Designing a minibinder against a WbuC family cupin

An arginine stands out at this binding site, a long, positively charged side chain among leucines, isoleucines and methionines. It belongs to a cupin fold metalloprotein of the WbuC family from Lentisphaera araneosa. All structures and outcomes here are computed, with a model rating each interface, and none is measured.

The target sequence, which may be one domain of the protein: MIKLEVAANKSARKRAHLNLHDSFEDPIQRICIAIDQESYIPPHMYPQKEKWEMIVAVKGRAAVLFFDELSCITKKVELGLKSELHAIQIPAGTWHSIVPLDPVTIIMKIKQGPYNPEQVTYFAEWAPSEKGKHQAIREWYRSAQVGTSFTS

The starting binder, 76 residues long: NEEEVEIVSSGSSVSSEAIKLIRELLRILRELQKSNLSDEEFEKILRRAADIVEKILKAFQGSGNGEMEEILLRRN

This is the structural model for those sequences.
């Protein structure tokens, strides 16, 4: 295995993935993801009812943020082995994102399979795209409290 | 000392088998914290964790659908 956090640091998106399931047909997809501190995951949601996800902290800490449709943070939880929570489910149709809280942050994402290449992702219009300037929103992800909005 | 596991879910009872699997998962995740693991050792341990996750989800499907939302580890 190549060091996943090294691969993330070298990648354009600052994330690296390792599939842990045997095939795309597996009814339970499990993906290990290293998330570099410079990575920006835009607020997004999956509208299909069956597209729940579960996030498990593998190494380091991550925050999972939930938003309403207007950027207000409705829930923010820290995941980590020394944190109160080690894993969380993200229901389908829920606006959310993830931010690393440690220099080495690795999560496992669990998704309902089989893999669907036609899965639709909606991105929040109030947030910058992944290719835009995103330092301000990444800093907000880390520091903001429930009840605050981006650029408020 | 055995790690205590607290599971927060939206209303399903949690079987003793699921609790054992969650404890095993947390033990495996602690192994992944070691700083001196080779890349090969890390991947082997990670794949064991992924196999346990699959078993946990199947155990919850046997008692209730998709209701495992949070896992809380406490040291007591």
């Amino acid at each position: 295995m190549i060091k996943l956090e090294v691969a993330a640091n070298k990648s354009a998106r600052k994330r690296a993935h390792l599939n842990l399931h045997d095939s795309f047909e597996d009814p339970i997809q499990r993906i290990c993801i290293a998330i570099d501190q410079e990575s920006y995951i835009p607020p997004h949601m999956y509208p299909q009812k069956e597209k729940w996800e579960m996030i498990v902290a593998v190494k380091g800490r991550a925050a999972v943020l939930f938003f309403d449709e207007l950027s207000c943070i409705t829930k923010k939880v820290e995941l980590g082995l020394k944190s109160e929570l080690h894993a969380i489910q993200i229901p389908a149709g829920t606006w959310h994102s993830i931010v690393p809280l440690d220099p080495v942050t690795i999560i496992m994402k669990i998704k309902q399979g089989p893999y669907n290449p036609e899965q639709v992702t909606y991105f929040a219009e109030w947030a910058p795209s992944e290719k835009g300037k995103h330092q301000a929103i990444r800093e907000w992800y880390r520091s903001a409290q429930v009840g605050t909005s981006f650029t408020s | 000392n055995e790690e205590e596991v607290e599971i927060v879910s939206s209303g399903s009872s949690v079987s003793s088998e699921a609790i054992k699997l969650i404890r095993e998962l947390l033990r495996i995740l602690r192994e992944l914290q070691k700083s001196n693991l080779s890349d090969e050792e890390f991947e082997k341990i990670l794949r064991r964790a992924a196999d346990i996750v699959e078993k946990i989800l199947k155990a919850f499907q046997g008692s209730g659908n998709g209701e495992m939302e949070e896992i809380l580890l406490r040291r007591n």

That arginine is target R30. The binder's second helix lies across it and the hydrophobic residues around it, while the first helix meets target V58, L81 and H86. Near its C-terminus, the binder lays a strand alongside target residues 84 to 89. Every mutation below is in the binder, and each mutant is built on and compared with the current lead, the best design up to that point.

Q: What does L73G do in the binder's C-terminal strand?

A: The mutant scores far above the starting design and becomes the current lead. The leucine rested against target H86, whereas glycine only grazes target E84 and H86. Binder D39 also loses its packing with target M1. Lost contacts do not explain a gain, but glycine may give the strand room or flexibility to settle against the target.

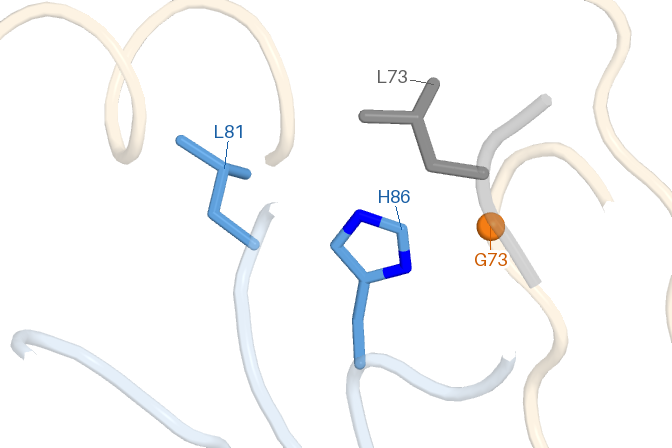
L73G near target L81 and H86, with the old side chain in gray, the new one in orange and target residues in blue. Only one of the repeated predictions is pictured each time, with dashes for its possible hydrogen bonds; a bond that most other predictions lack is treated as absent in the text.

Q: How does L32A, in the first helix, fare?

A: Predicted binding is much weaker. The leucine only brushed target V58, and alanine similarly brushes V58 and K59. On the second helix, however, binder R47 and A50 lose their hydrogen bonds to target N19 and R30. L32 may help hold the helices in position, which would make it important despite so little direct contact.

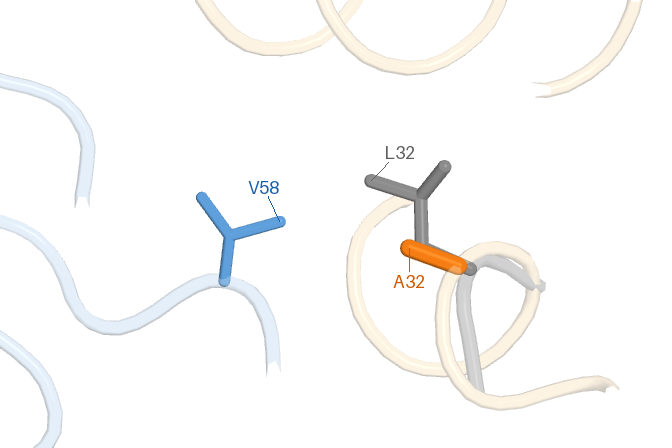
L32A beside target V58.

Q: What happens with L46Q, in the second helix?

A: It is predicted to be strongly deleterious. The leucine sat among target L20, C32 and V58, and with glutamine the model cannot place the binder reliably. A polar amide probably suits this patch poorly, since it gives up water on burial and finds few hydrogen-bonding partners.

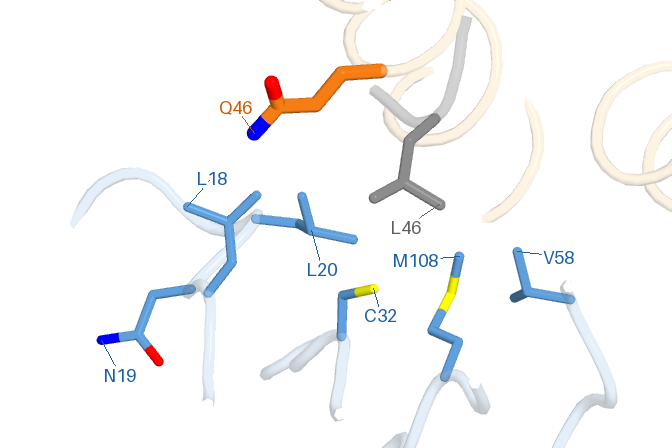
L46Q, laid onto the earlier design's pose, with target L18, N19, L20, C32, V58 and M108.

Q: What comes of combining F42Y, A50F and L57R along the second helix?

A: This mutant is far inferior by the score. Binder F42 contacted target I2 and I106, A50 nestled against target L20, R30 and M108, and L57 met target I28. The mutant has no dependable bound arrangement to inspect. An added hydroxyl, a ring in place of a methyl and a charge at a hydrophobic contact could each be costly, and their effects cannot be separated.

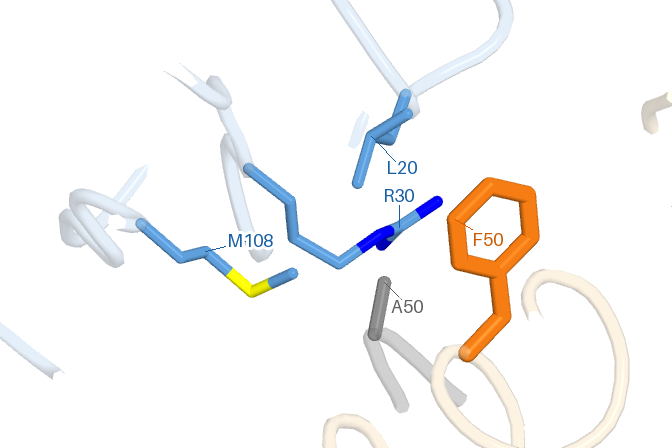
A50F with target L20, R30 and M108.

Q: Does E69S, in the strand, change anything?

A: It is predicted to be neutral, so the current lead stays. The glutamate paired with target Q89 backbone to backbone, and serine still makes a hydrogen bond to Q89 involving the main chain. The position seems to depend little on the glutamate side chain.

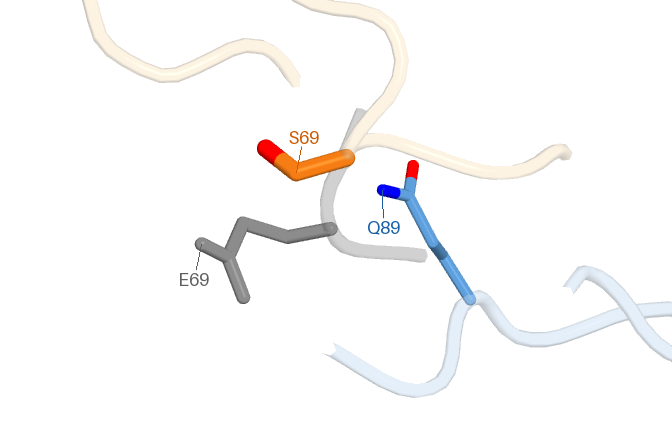
E69S next to target Q89.

Q: How do D39Y, F42S and L46I perform together in the second helix?

A: They underperform badly in silico. Binder D39 lay against target I2 and K3 and hydrogen-bonded to the K3 backbone, F42 met target I2 and I106, and L46 filled the patch at target L20, C32 and V58. Afterwards the binder's placement is too uncertain to read contacts from. Serine gives up a large hydrophobic surface, tyrosine replaces a compact acid and isoleucine branches closer to the backbone than leucine, but no one change can be blamed.

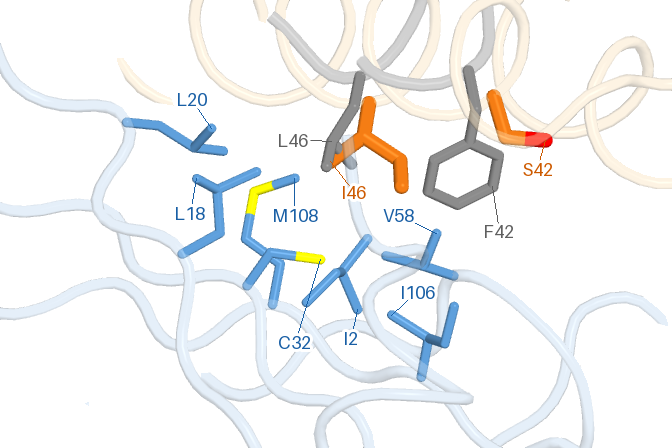
L46I and F42S with target I2, L18, L20, C32, V58, I106 and M108.

Q: What is the effect of R47W, also in the second helix?

A: The mutant scores far below the current lead. Arginine lay against target L20 and hydrogen-bonded to the backbone of target N19. Tryptophan keeps the L20 contact and adds target H21, but the hydrogen bond is gone. A flexible donor that can reach the target's backbone appears more useful here than a broad ring.

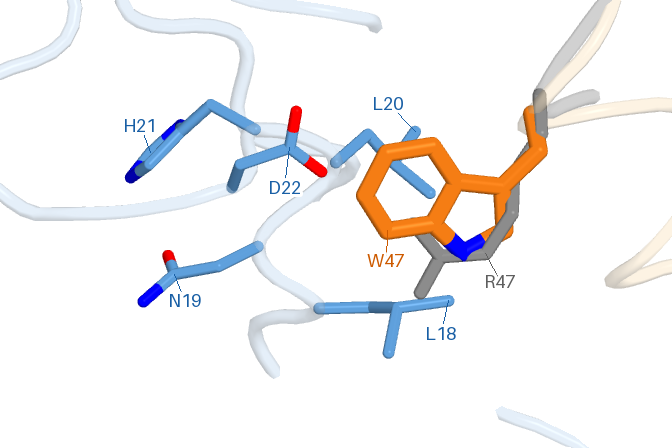
R47W with target L18, N19, L20, H21 and D22.

Q: What about L37E, in the loop between the helices, with D51L and K58H in the second helix?

A: The combination is predicted to be highly deleterious. Positions 37 and 51 only skim target I2 and R30, respectively, both before and after. Histidine at 58 loosens the contact that lysine had with target I28, and binder A50 loses its backbone hydrogen bond to target R30. These modest shifts do not fully explain the drop, though removing an acid near R30 or disturbing the binder's fold might contribute.

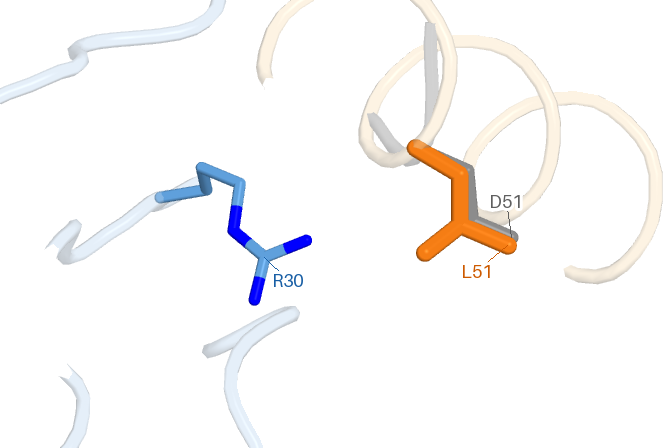
D51L near target R30.

Q: How does the strand respond to L72Y?

A: This mutant outperforms the current lead in silico and replaces it, carrying L73G along. Leucine contacted target L85, while tyrosine lies against both E84 and L85. Its broad ring probably covers more of the target strand, and its hydroxyl is compatible with a partly exposed position.

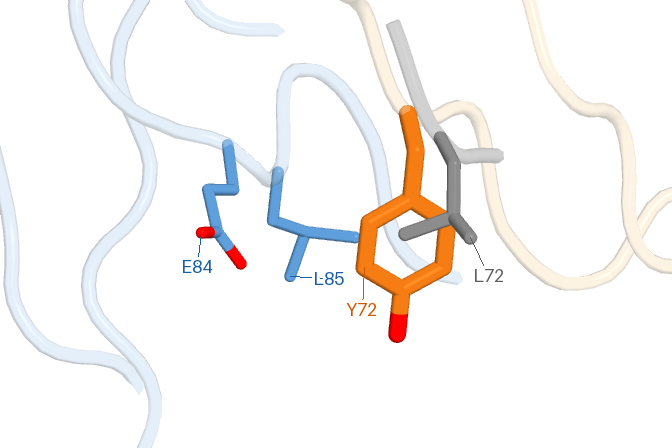
L72Y against target E84 and L85.

Q: What follows from L26I in the first helix, E54A in the second and E69M in the strand?

A: Predicted binding is stronger, and all three mutations join the current lead. Isoleucine keeps the contact with target H86, and methionine keeps the backbone pairing with target Q89. Alanine at 54 gives up a salt bridge to target R30 and most of its contact with target I28, but also removes a negative charge close to target D26. Elsewhere, binder D39 gains contact with target M1 and a hydrogen bond to the target I2 backbone, while binder E67 loses a hydrogen bond to Q89. Relief of charge repulsion is a plausible benefit, although no mutation is tested alone.

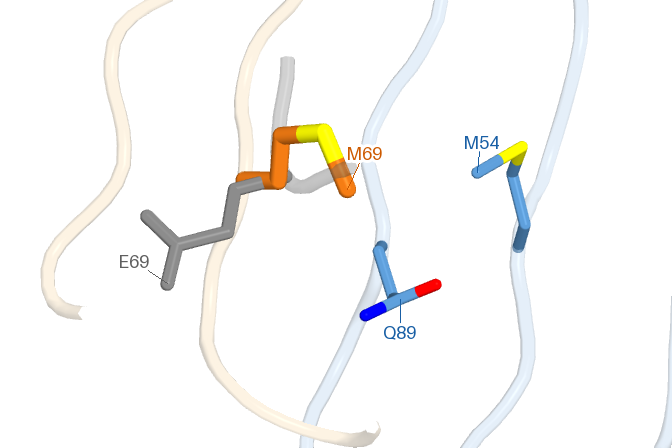
E69M with target M54 and Q89.

Q: How do Q33M, D39E and E70D, spread over both helices and the strand, compare?

A: The mutant is inferior by the score. Methionine at 33 touches target L81 and K82 but cannot make glutamine's hydrogen bond to the target V58 backbone. Glutamate at 39 keeps its bond to target K3 while losing the M1 contact and the bond to I2. The shorter aspartate at 70 loses the salt bridge to target K75 and the contact with L85, and bonds to the Q89 backbone instead. Any of these losses could contribute.

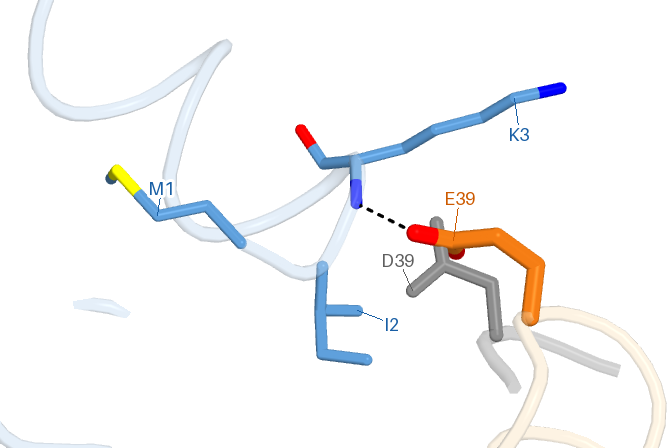
D39E with target M1, I2 and K3.

Q: What is the result of A54W and L57I in the second helix, plus M69H in the strand?

A: Predicted binding is far weaker. Tryptophan leans on target P27 and I28, isoleucine adds target W52 and I110 to its I28 contact, and histidine adds side-chain contact with target Q89. At the helix's other end, binder D39 and F42 both lose target M1. The new bulk may nudge the helix out of position. Whichever mutation is responsible, more local contact does not ensure a better interface.

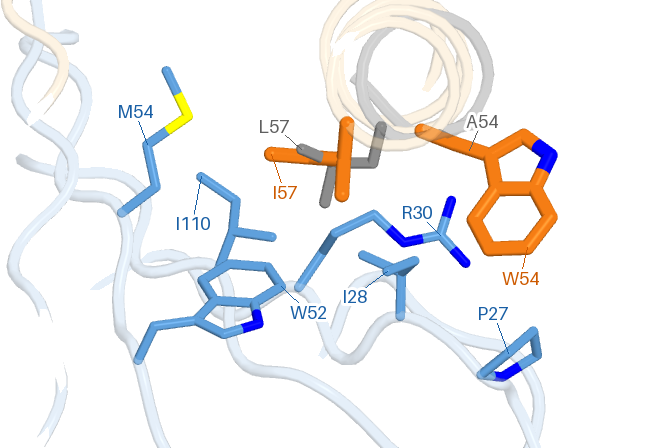
L57I and A54W with target P27, I28, R30, W52, M54 and I110.

Q: What happens when the strand takes M69Q, E70M and Y72W at once?

A: The mutant underperforms the current lead in silico. Backbone pairing with target Q89 passes from position 69 to 70, and the salt bridge to target K75 disappears. Residue 72 leaves target E84 and L85, pairs with H86 and A87, and reaches target M54 and V56. The strand appears to have slipped by about one residue, into an alignment that may fit less well.

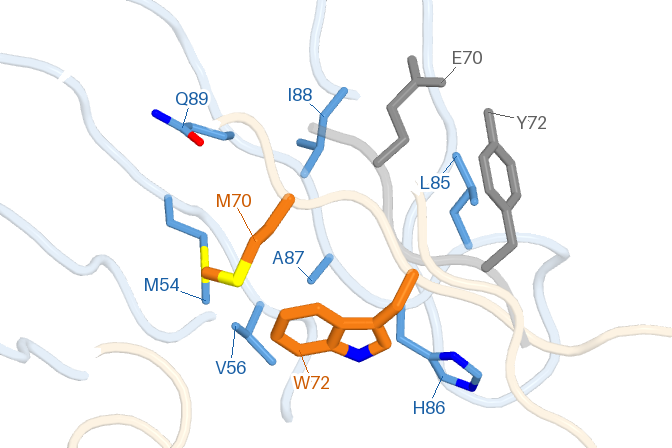
Y72W and E70M with target M54, V56 and L85 through Q89.

Q: Does Q61R, in the loop after the second helix, matter?

A: It scores about level with the current lead and is not kept. Neither glutamine nor arginine makes a lasting contact with the target, so the added charge probably has little to act on.

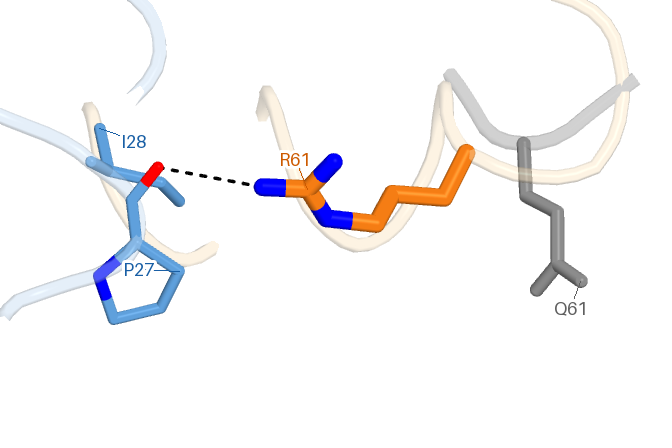
Q61R with target P27 and I28.

Q: What does G66S do in the loop leading to the strand?

A: Predicted binding is essentially unchanged, and the glycine stays. It lightly touched target W52, Q89, P91 and A92, while serine grazes only Q89 and P91. Neighboring binder N65 picks up contact with W52 and a hydrogen bond to Q89, suggesting that the loop can rearrange with little net effect.

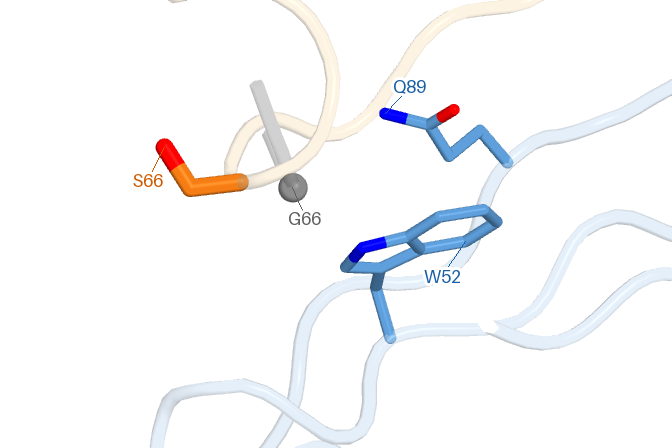
G66S near target W52 and Q89.

Q: How does V53A, in the second helix, turn out?

A: It is predicted to be deleterious. Valine touched both target R30 and I110, and alanine retains only I110. Binder A54 gains contact with target I28 and R30, but binder R47 loses its hydrogen bond to target N19. Valine's extra methyl groups probably fill space beside the aliphatic stem of R30 and help seat the helix.

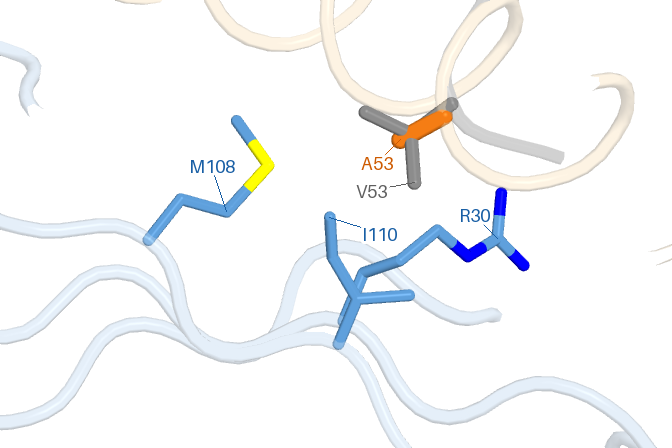
V53A with target R30, M108 and I110.

Q: What does D39E do on its own?

A: It is neutral by the score and is not carried forward. Like aspartate, glutamate contacts target M1, I2 and K3 and hydrogen-bonds to the backbones of I2 and K3, although binder F42 loses touch with target V58. The earlier decline with Q33M, D39E and E70D therefore more likely comes from the other two mutations or from the combination.

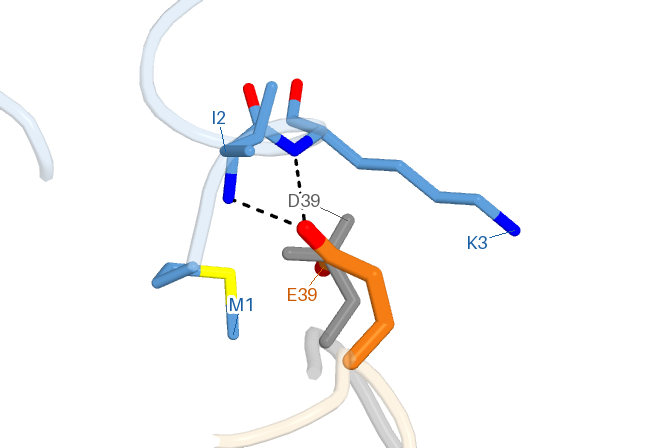
D39E alone, with target M1, I2 and K3.

Q: What about R27K, in the first helix?

A: The mutant and the current lead perform about equally in silico, so the arginine remains. The swap preserves the positive charge, and neither side chain has a persistent partner on the target.

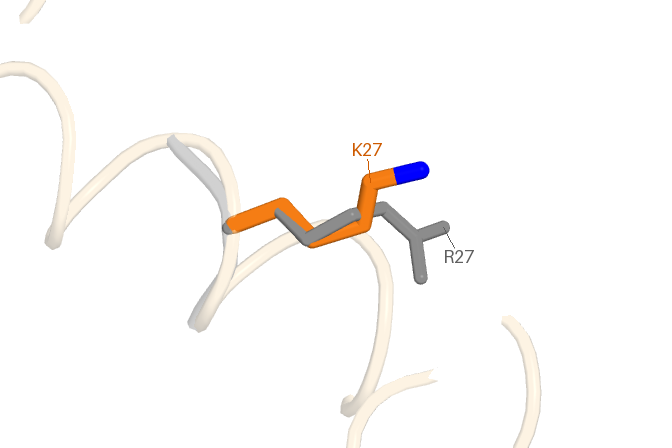
R27K, with no target residue close enough to be drawn.

The best design overall carries L26I, E54A, E69M, L72Y and L73G. It scores far above the start, and its interface is predicted with confidence.

Its sequence: NEEEVEIVSSGSSVSSEAIKLIRELIRILRELQKSNLSDEEFEKILRRAADIVAKILKAFQGSGNGEMMEIYGRRN

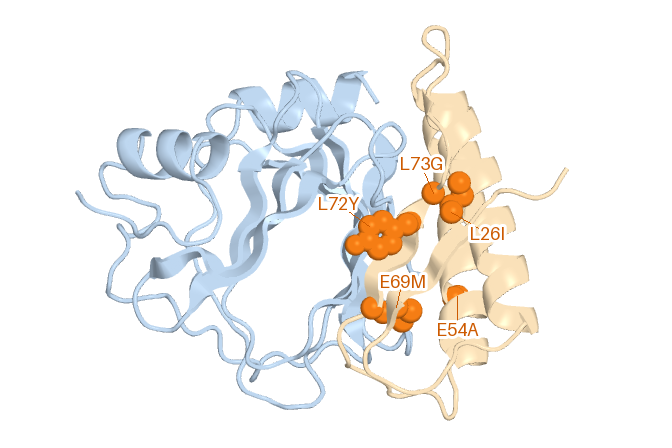
The whole final complex, with the target in pale blue, the binder in pale orange and side chains that differ from the start as orange spheres.

For this target, the predictions favor a helix with a closely fitted hydrophobic face. Binder L46 sits among target L20, C32 and V58, and V53 meets target R30 and I110. F42, a small A50 and L57 complete that face, though they are changed only in combinations. Polar anchors flank it: an acid at 39 for the target's N-terminal backbone, R47 for the backbone of target N19 and, from the first helix, Q33 for the backbone of target V58. L32 is worth keeping, probably as structural support.

The predictions also favor a strand paired with target residues 84 to 89, with E70 reaching target K75, tyrosine at 72 and glycine at 73. Positions 27, 61, 66 and 69 tolerate the single changes tried. The predictions argue against a polar residue at 46, shrinking 32 or 53 to alanine, and tryptophan at 47. Less certainly, they discourage bulky rings at 50 and 54, an acid close to target D26, and changes that shift the strand's alignment.